# An antibody Fv against an archaeal ABM domain

The target was an ABM domain-containing protein from a Candidatus Bathyarchaeota archaeon: MFIVVYHYKVPPEKAREYVLLERRAMEICLEHGCLGIELYRDAEDPSHWMEIERFRDEEHYLKVREAVEGDERMKRLYEEFANLIDVERCEAEKRIYLRML

The starting binder was this antibody Fv: VH: DVQLQESGPSLVKPSQTLSLTCSVTGDSVTINEWSWIRKFPGNRLEYMGYVDLFGMRHYNPSLKSRISITRDTSKNQYYLDLNSVTTEDTATYYCANNRVGYWGQGTLVTVSA VL: DIVLTQSPATLSVTPGNSVSLSCRASQSALKLLHWYQQKSHESPRLLIKAGKTLESGIPSRFSGSGSGTDFTLSINSVETEDFGMYFCQQNTGSHYTFGGGTKLEIK

Structure prediction before any mutation:
Amino acid sequence: MFIVVYHYKVPPEKAREYVLLERRAMEICLEHGCLGIELYRDAEDPSHWMEIERFRDEEHYLKVREAVEGDERMKRLYEEFANLIDVERCEAEKRIYLRML
Amino acid sequence: DVQLQESGPSLVKPSQTLSLTCSVTGDSVTINEWSWIRKFPGNRLEYMGYVDLFGMRHYNPSLKSRISITRDTSKNQYYLDLNSVTTEDTATYYCANNRVGYWGQGTLVTVSA
Amino acid sequence: DIVLTQSPATLSVTPGNSVSLSCRASQSALKLLHWYQQKSHESPRLLIKAGKTLESGIPSRFSGSGSGTDFTLSINSVETEDFGMYFCQQNTGSHYTFGGGTKLEIK
Repeated sequence: MFIVVYHYKVPPEKAREYVLLERRAMEICLEHGCLGIELYRDAEDPSHWMEIERFRDEEHYLKVREAVEGDERMKRLYEEFANLIDVERCEAEKRIYLRML
Repeated sequence: DVQLQESGPSLVKPSQTLSLTCSVTGDSVTINEWSWIRKFPGNRLEYMGYVDLFGMRHYNPSLKSRISITRDTSKNQYYLDLNSVTTEDTATYYCANNRVGYWGQGTLVTVSA
Repeated sequence: DIVLTQSPATLSVTPGNSVSLSCRASQSALKLLHWYQQKSHESPRLLIKAGKTLESGIPSRFSGSGSGTDFTLSINSVETEDFGMYFCQQNTGSHYTFGGGTKLEIK
């Protein structure tokens, strides 16, 4: 099991719009073979989000990532995400975790 | 072909904000990942940060308290602001696109009193 | 942070001979390791993407191999234009890092 975890901020007033965009992106990622995507919001800080993306292994992750990045539907979504997020100057952190148990 | 060009001051005083512009032609600043990278005297390269495909900023942890990367889609430019500079921030600054395939020519910024 | 350790720091070679440059990562960089060449007074130039994919316009005497923690850039029959600095770079998480570089110089 290979997971990619994102931590980032989304202004609370944009949360509804963000979830709608994320749902569309999630469907495309699952079609390309991602094993699952989970989206959480911090219980104390409503602007802080955590996203977990699951893959079988490193090779699977790289294959899915390339396929998603090349998908024409995702290119359109990137523009919609940018229009929503870029003006807010939101920060993100990405880490990869390998299953130990 | 994608072309990147850095512009901004060549000399900045300590404690001031270093502000640089990257002008992009041949690609849109909203479609790719866009980076700032610097080379210190002695040939050490440091990745400063980038804006990802979703518009999220990813910063080098050592710079996170004083770095900001922004974009202006109407001018097809993106920017670096580095606050509270010291002489240790003297470096050649490069802008670069997605996976660092295309680099600007670089601009030397000296931080000196 | 993923620390990239390049060795040797300096490599002296006679043109026509072949060389290998090493980049070792402190933890897995997957296949997301790239090789750059930087000559004096020039911007870095991408040579090898994703460990082994040769960039367009780069001579076939350059090749990359490895994955995970151990990566190698090979130059078959070094030419005089190949002298300069070589850097590896990884982009597996949010914090991208470079190796310290290997200087390739004439023997």

The site combined helices with an exposed strand. CDR-H2 lay against the target's Y78, F81 and I85 and paired with its backbone at C90 and A92. CDR-L3 continued along that strand at K94, while CDR-L1 and CDR-H3 met the helical face from E58 to E69.

Binder residues carry H: or L: for the heavy or light chain, each numbered sequentially, and target residues have no prefix. All structures and effects came from comparing computed models, not from measurement.

## The strand edge

The first candidate combined H:L53I, H:H58Q and L:S94N, and its predicted grip on the target loosened sharply. Originally, H:L53 rested on Y78, while H:H58 and L:S94 hydrogen-bonded to the backbone of A92 and K94, respectively. The variant could not be placed reliably, leaving the cause unknown.

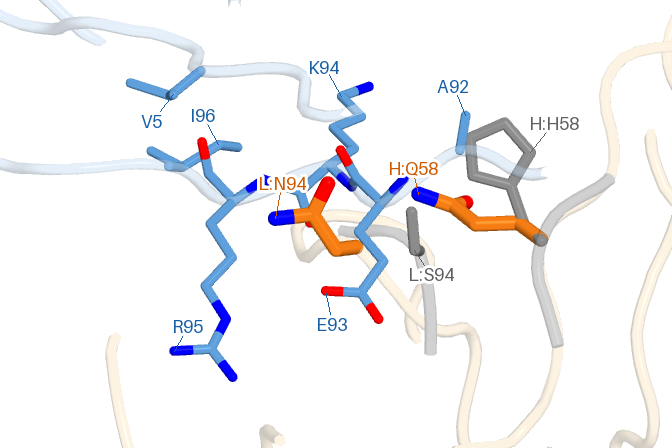
L:S94N and H:H58Q, overlaid on the earlier pose near A92 and K94, with old side chains gray, new ones orange and target residues blue. Here and below, any dashes link polar atoms that lie close in one sampled model; the description keeps to bonds found in a majority of the models.

Modeled next were L:T92V, L:G93S and L:S94R, which appeared to impair binding severely. The first two positions had only grazed the target. Arginine near K94 and R95 might have been repelled, but no dependable pose emerged to show this.

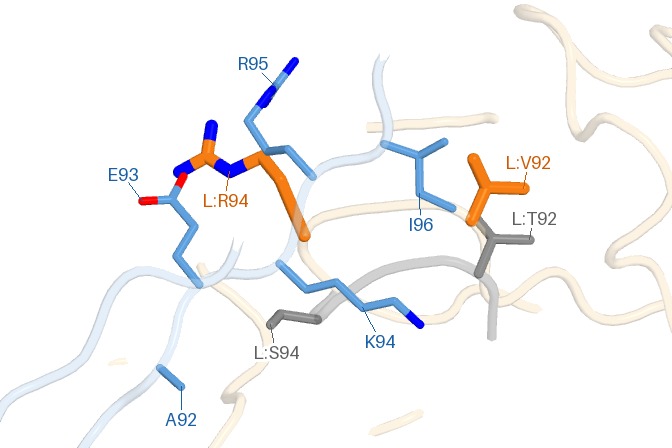
L:S94R and L:T92V beside E93, K94, R95 and I96.

## CDR-H2 and the helix around Y78

The predicted effect of H:L53Q was improved engagement, making it the best design so far. Glutamine lay against Y78 as leucine had, and H:R99 gained packing on R65. A polar group may have suited this spot, though the contacts did not explain the gain.

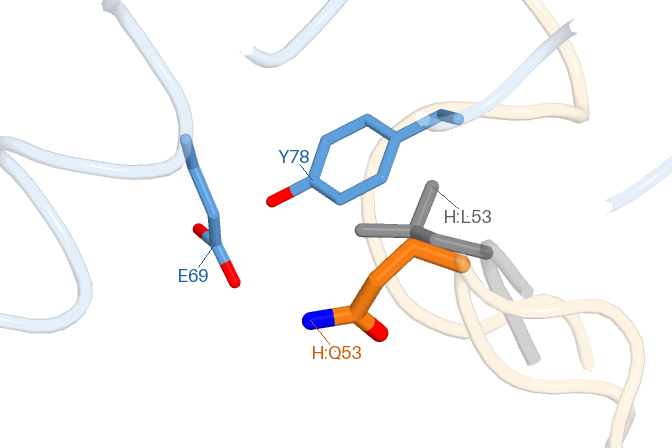
H:L53Q with E69 and Y78.

If H:Y50W and H:M56F were added, binding was expected to improve, and both were carried forward. Tryptophan made no steady contact where tyrosine had brushed K94. Phenylalanine kept methionine's neighbors, Y8, Y18, I85, C90 and A92, and its rigid ring plausibly filled this hydrophobic pocket better, although the mutations were not separated. H:H58 lost its hydrogen bond to A92.

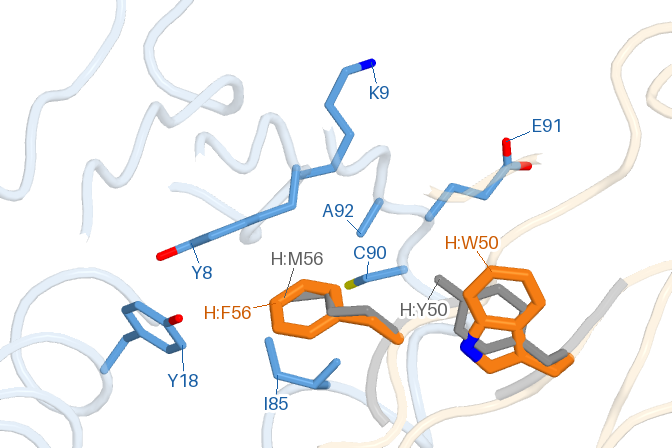
H:M56F and H:Y50W, with Y8, Y18, I85, C90 and A92.

When H:G55P and L:L32N were introduced, predicted binding declined steeply, and the pose became uncertain. H:G55 had skimmed I85, D86 and C90, and L:L32 had packed against E58 and L62. Proline may have strained the loop, or asparagine weakened that packing.

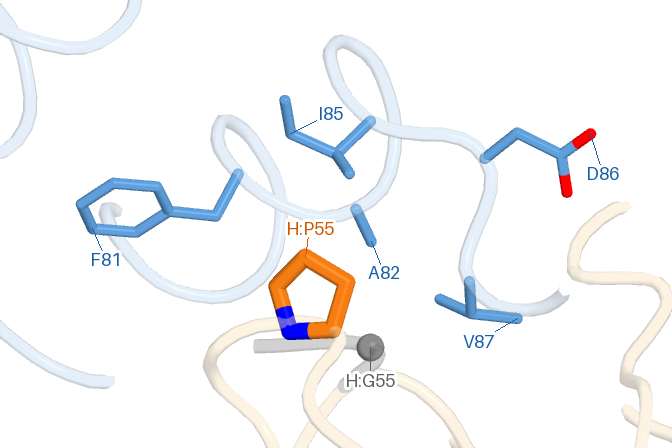
H:G55P near F81, I85 and D86.

In simulations, the candidate with H:G55I and L:G93P was predicted to bind far less favorably than the best design so far. Isoleucine reached Y78, F81, V87 and C90, and proline met R95, but the binder shifted and H:I31 and H:Q53 left Y78. The new contacts apparently came at the expense of the original fit.

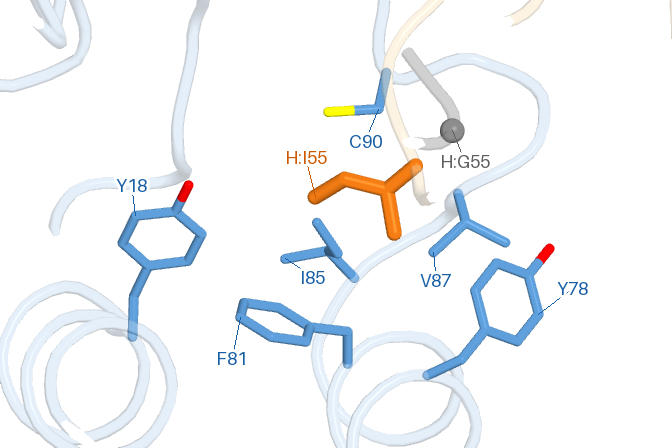
H:G55I among Y78, F81, V87 and C90, with the old binder overlaid on the new pose.

With H:I31H, H:F54K and H:R57T, the predicted grip tightened, giving a new best design so far. H:F54 had packed on M74, Y78 and F81. Lysine retained the two aromatic contacts while forming salt bridges with E22 and E51 and a hydrogen bond with Y18, a good match for its hydrocarbon stem and charged tip. H:H31 traded packing on Y78 for a hydrogen bond to E79. H:T57 kept the backbone pairing, shedding both a salt bridge to D86 and a like-charge approach to R89. The individual contributions remained unresolved.

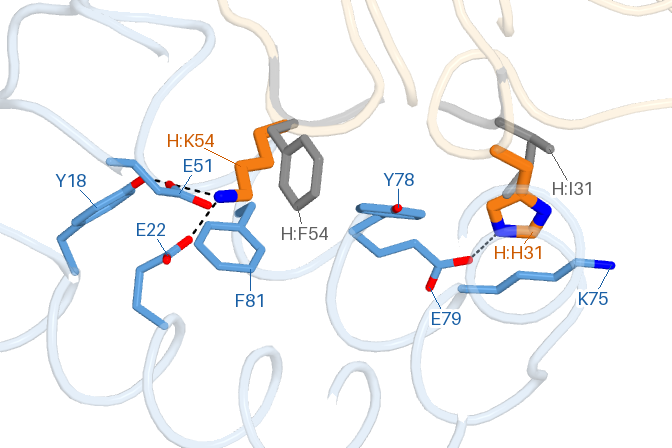
H:F54K and H:I31H with Y18, E22, E51, Y78, E79 and F81.

## The flanks and the pocket at Y8

The next model carried H:R99D, L:L30R and L:S94Y, which appeared to impair binding. Aspartate bridged to R65 but faced E69, merely reversing arginine's mix of attraction and repulsion. L:R30 touched L98 instead of E58 and I96, and L:Y94 exchanged hydrogen bonds with K94 for packing on R95.

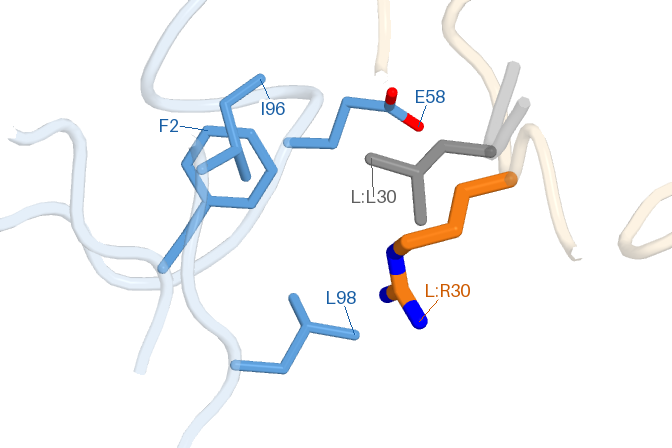
L:L30R near F2, E58, I96 and L98.

With H:T57S and L:L30I, computed engagement was comparable to the best design so far, and neither was kept. Serine lost threonine's additional hydrogen bond to C90 but preserved the backbone pairing, probably the more important feature. Isoleucine stayed on I96 and touched F2 instead of E58.

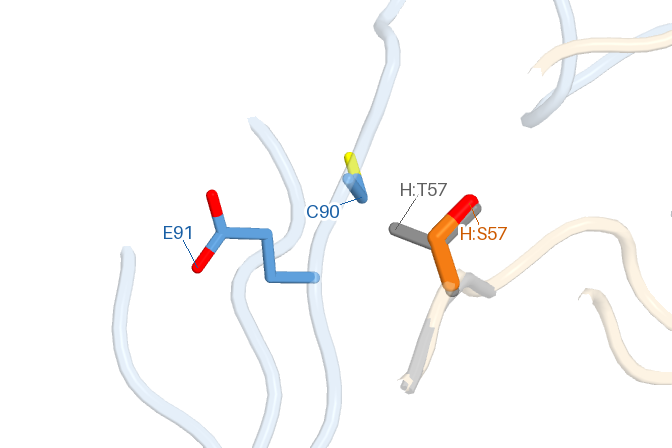
H:T57S beside C90 and E91.

If H:F56I alone was introduced, binding was predicted to weaken greatly. Isoleucine retained Y8, I85, C90 and A92 and added E91, but no longer reached V10 or Y18. Hydrophobicity was evidently insufficient without the ring's reach and shape.

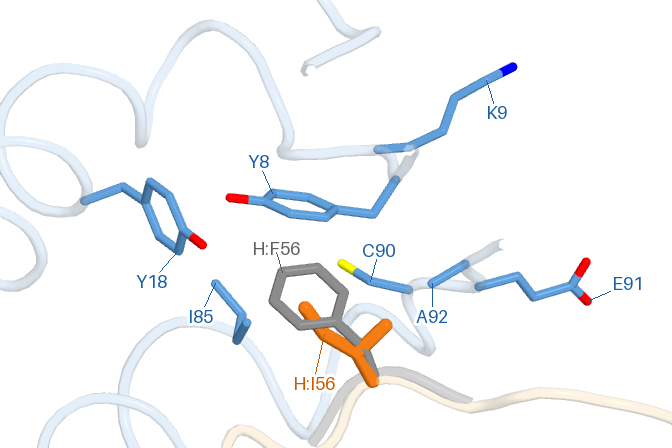
H:F56I among Y8, Y18, I85, C90 and A92.

When H:G55K, H:T57W and H:Y59H were combined, modeled binding fell heavily. The original residues had tracked the target from I85 to A92, with H:Y59 on E91. Added bulk may have obstructed the backbone pairing, but the pose was too uncertain to tell.

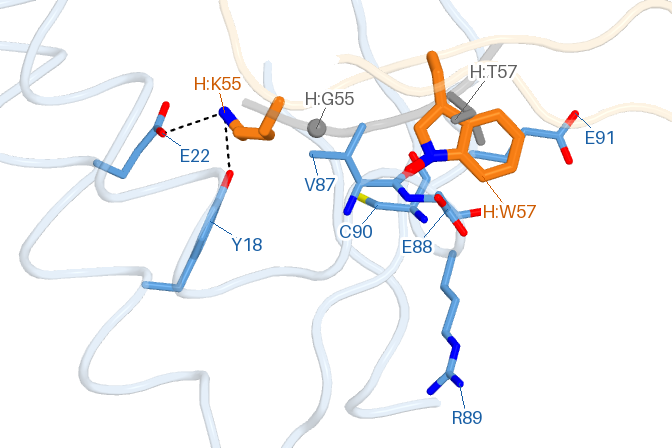
H:T57W and H:G55K with Y18, E22, R89, C90 and E91.

Simulated with H:Y59N, H:R99Y and L:S94L, the Fv was predicted to bind less favorably. Asparagine scarcely reached E91, where tyrosine had packed. H:Y99 lay on L62 and R65 but forfeited the E69 salt bridge, and L:L94 left K94 for R95. The new packing seemingly did not repay the lost polar bonds.

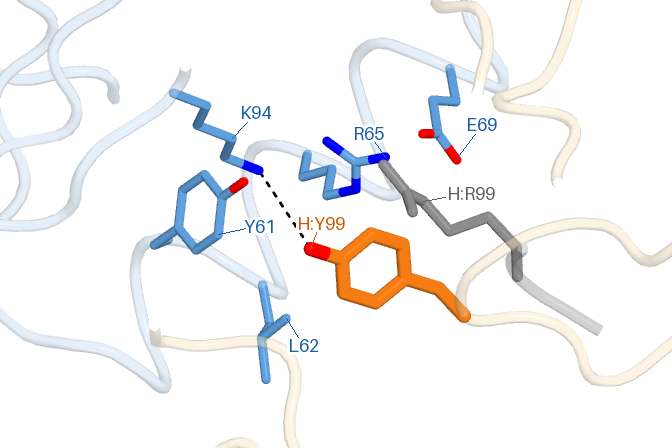
H:R99Y near L62, R65 and E69.

The predicted grip of the L:G93N variant neither tightened nor loosened, and it was not retained. Where glycine had grazed K94, asparagine packed on R95 and hydrogen-bonded to the I96 backbone. H:H58 meanwhile slipped off A92, perhaps offsetting this.

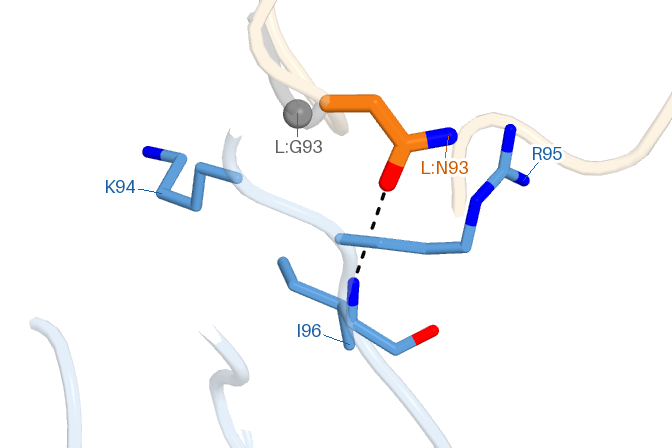
L:G93N beside K94, R95 and I96.

## CDR-H2 positions 54 to 58

Modeling H:F56M with H:H58K suggested severely impaired binding. Methionine kept the pocket contacts except V10, and lysine lay on A92 as histidine had. The result fitted a preference for phenylalanine, but such small contact changes did not explain its size, and the lysine may have contributed.

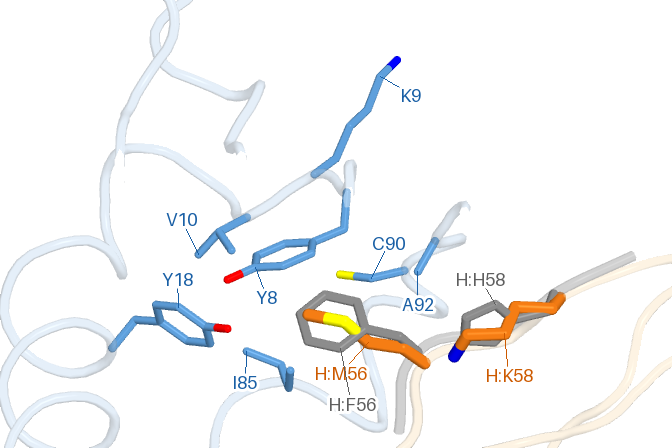
H:F56M and H:H58K with Y8, V10, Y18 and A92.

The computed effect of H:F56P with L:L30F was greatly reduced engagement. Proline touched only Y8, leaving the pocket largely vacant. L:F30 added F2 and L98 to leucine's contacts, apparently without compensating.

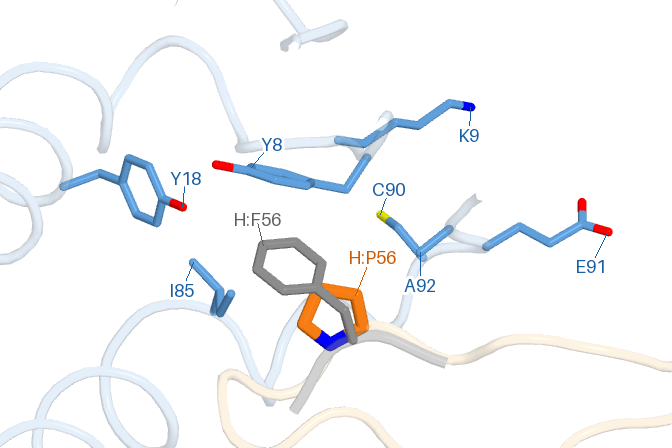
H:F56P with Y8, Y18, I85 and C90.

If H:G55R, H:H58R and L:S94T were introduced, much weaker binding was expected. H:R55 pushed in against Y18, F81 and I85, H:R58 left A92 to bond with the K94 backbone, and L:T94 moved to R95. The pose shifted, and H:K54 lost E22 and F81 while gaining a salt bridge to E53. Arginine at H:55 may have crowded its neighbor.

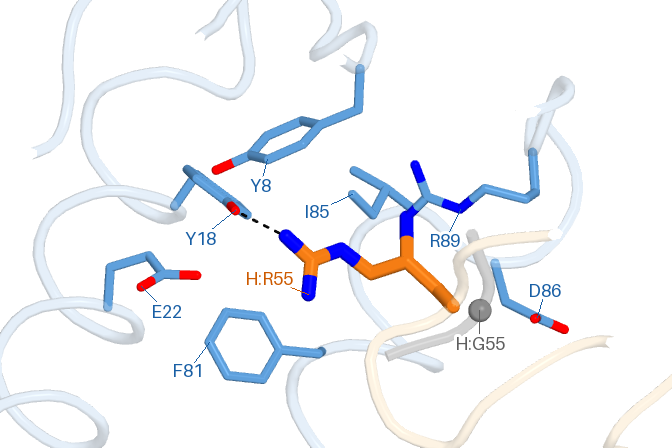
H:G55R near Y18, E22, F81 and I85.

When H:K54N and L:S94H were introduced, predicted binding dropped sharply. Short, neutral asparagine kept only F81, losing Y78, the Y18 hydrogen bond and the salt bridges to E22 and E51. Histidine packed on E93 and R95 without serine's bonds to K94. Either loss could have been responsible.

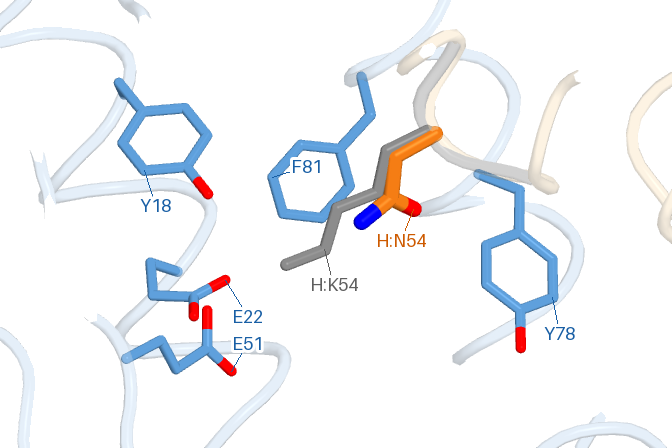
H:K54N with Y18, E22, E51, Y78 and F81.

## The complete interface

The best design overall carried H:I31H, H:Y50W, H:L53Q, H:F54K, H:M56F and H:R57T, with the light chain unchanged. It was predicted to bind far better than the start, in a confidently modeled pose in which H:Q53 also hydrogen-bonded to E69.

Its sequence was: VH: DVQLQESGPSLVKPSQTLSLTCSVTGDSVTHNEWSWIRKFPGNRLEYMGWVDQKGFTHYNPSLKSRISITRDTSKNQYYLDLNSVTTEDTATYYCANNRVGYWGQGTLVTVSA VL: DIVLTQSPATLSVTPGNSVSLSCRASQSALKLLHWYQQKSHESPRLLIKAGKTLESGIPSRFSGSGSGTDFTLSINSVETEDFGMYFCQQNTGSHYTFGGGTKLEIK

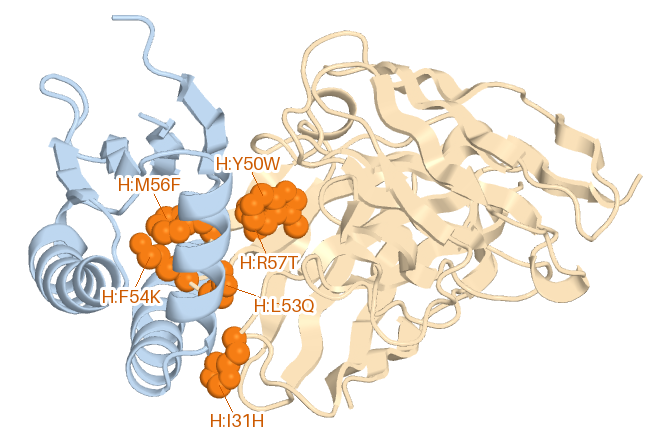
The final complex, with the target pale blue, the binder pale orange and the mutated side chains as orange spheres.

The predictions favored an interface centered on CDR-H2. The clearest preferences, each isolated by a single mutation, were phenylalanine over isoleucine at H:56, in the pocket lined by Y8, V10, Y18 and I85, and glutamine over leucine at H:53. Grouped mutations also supported a long, positive side chain at H:54, passing Y78 and F81 to reach E22 and E51, and a small hydroxyl residue at H:57, with its backbone paired to C90 and A92.

The models argued against replacing glycine at H:55 or serine at L:94, which bonded to the K94 backbone. Every candidate changing either fared worse, though always alongside other mutations. Extra contacts at the margins brought no predicted gain, so the designs to avoid were those that gave up the filled pocket, the partners of H:K54 or the backbone hydrogen bonds to obtain them.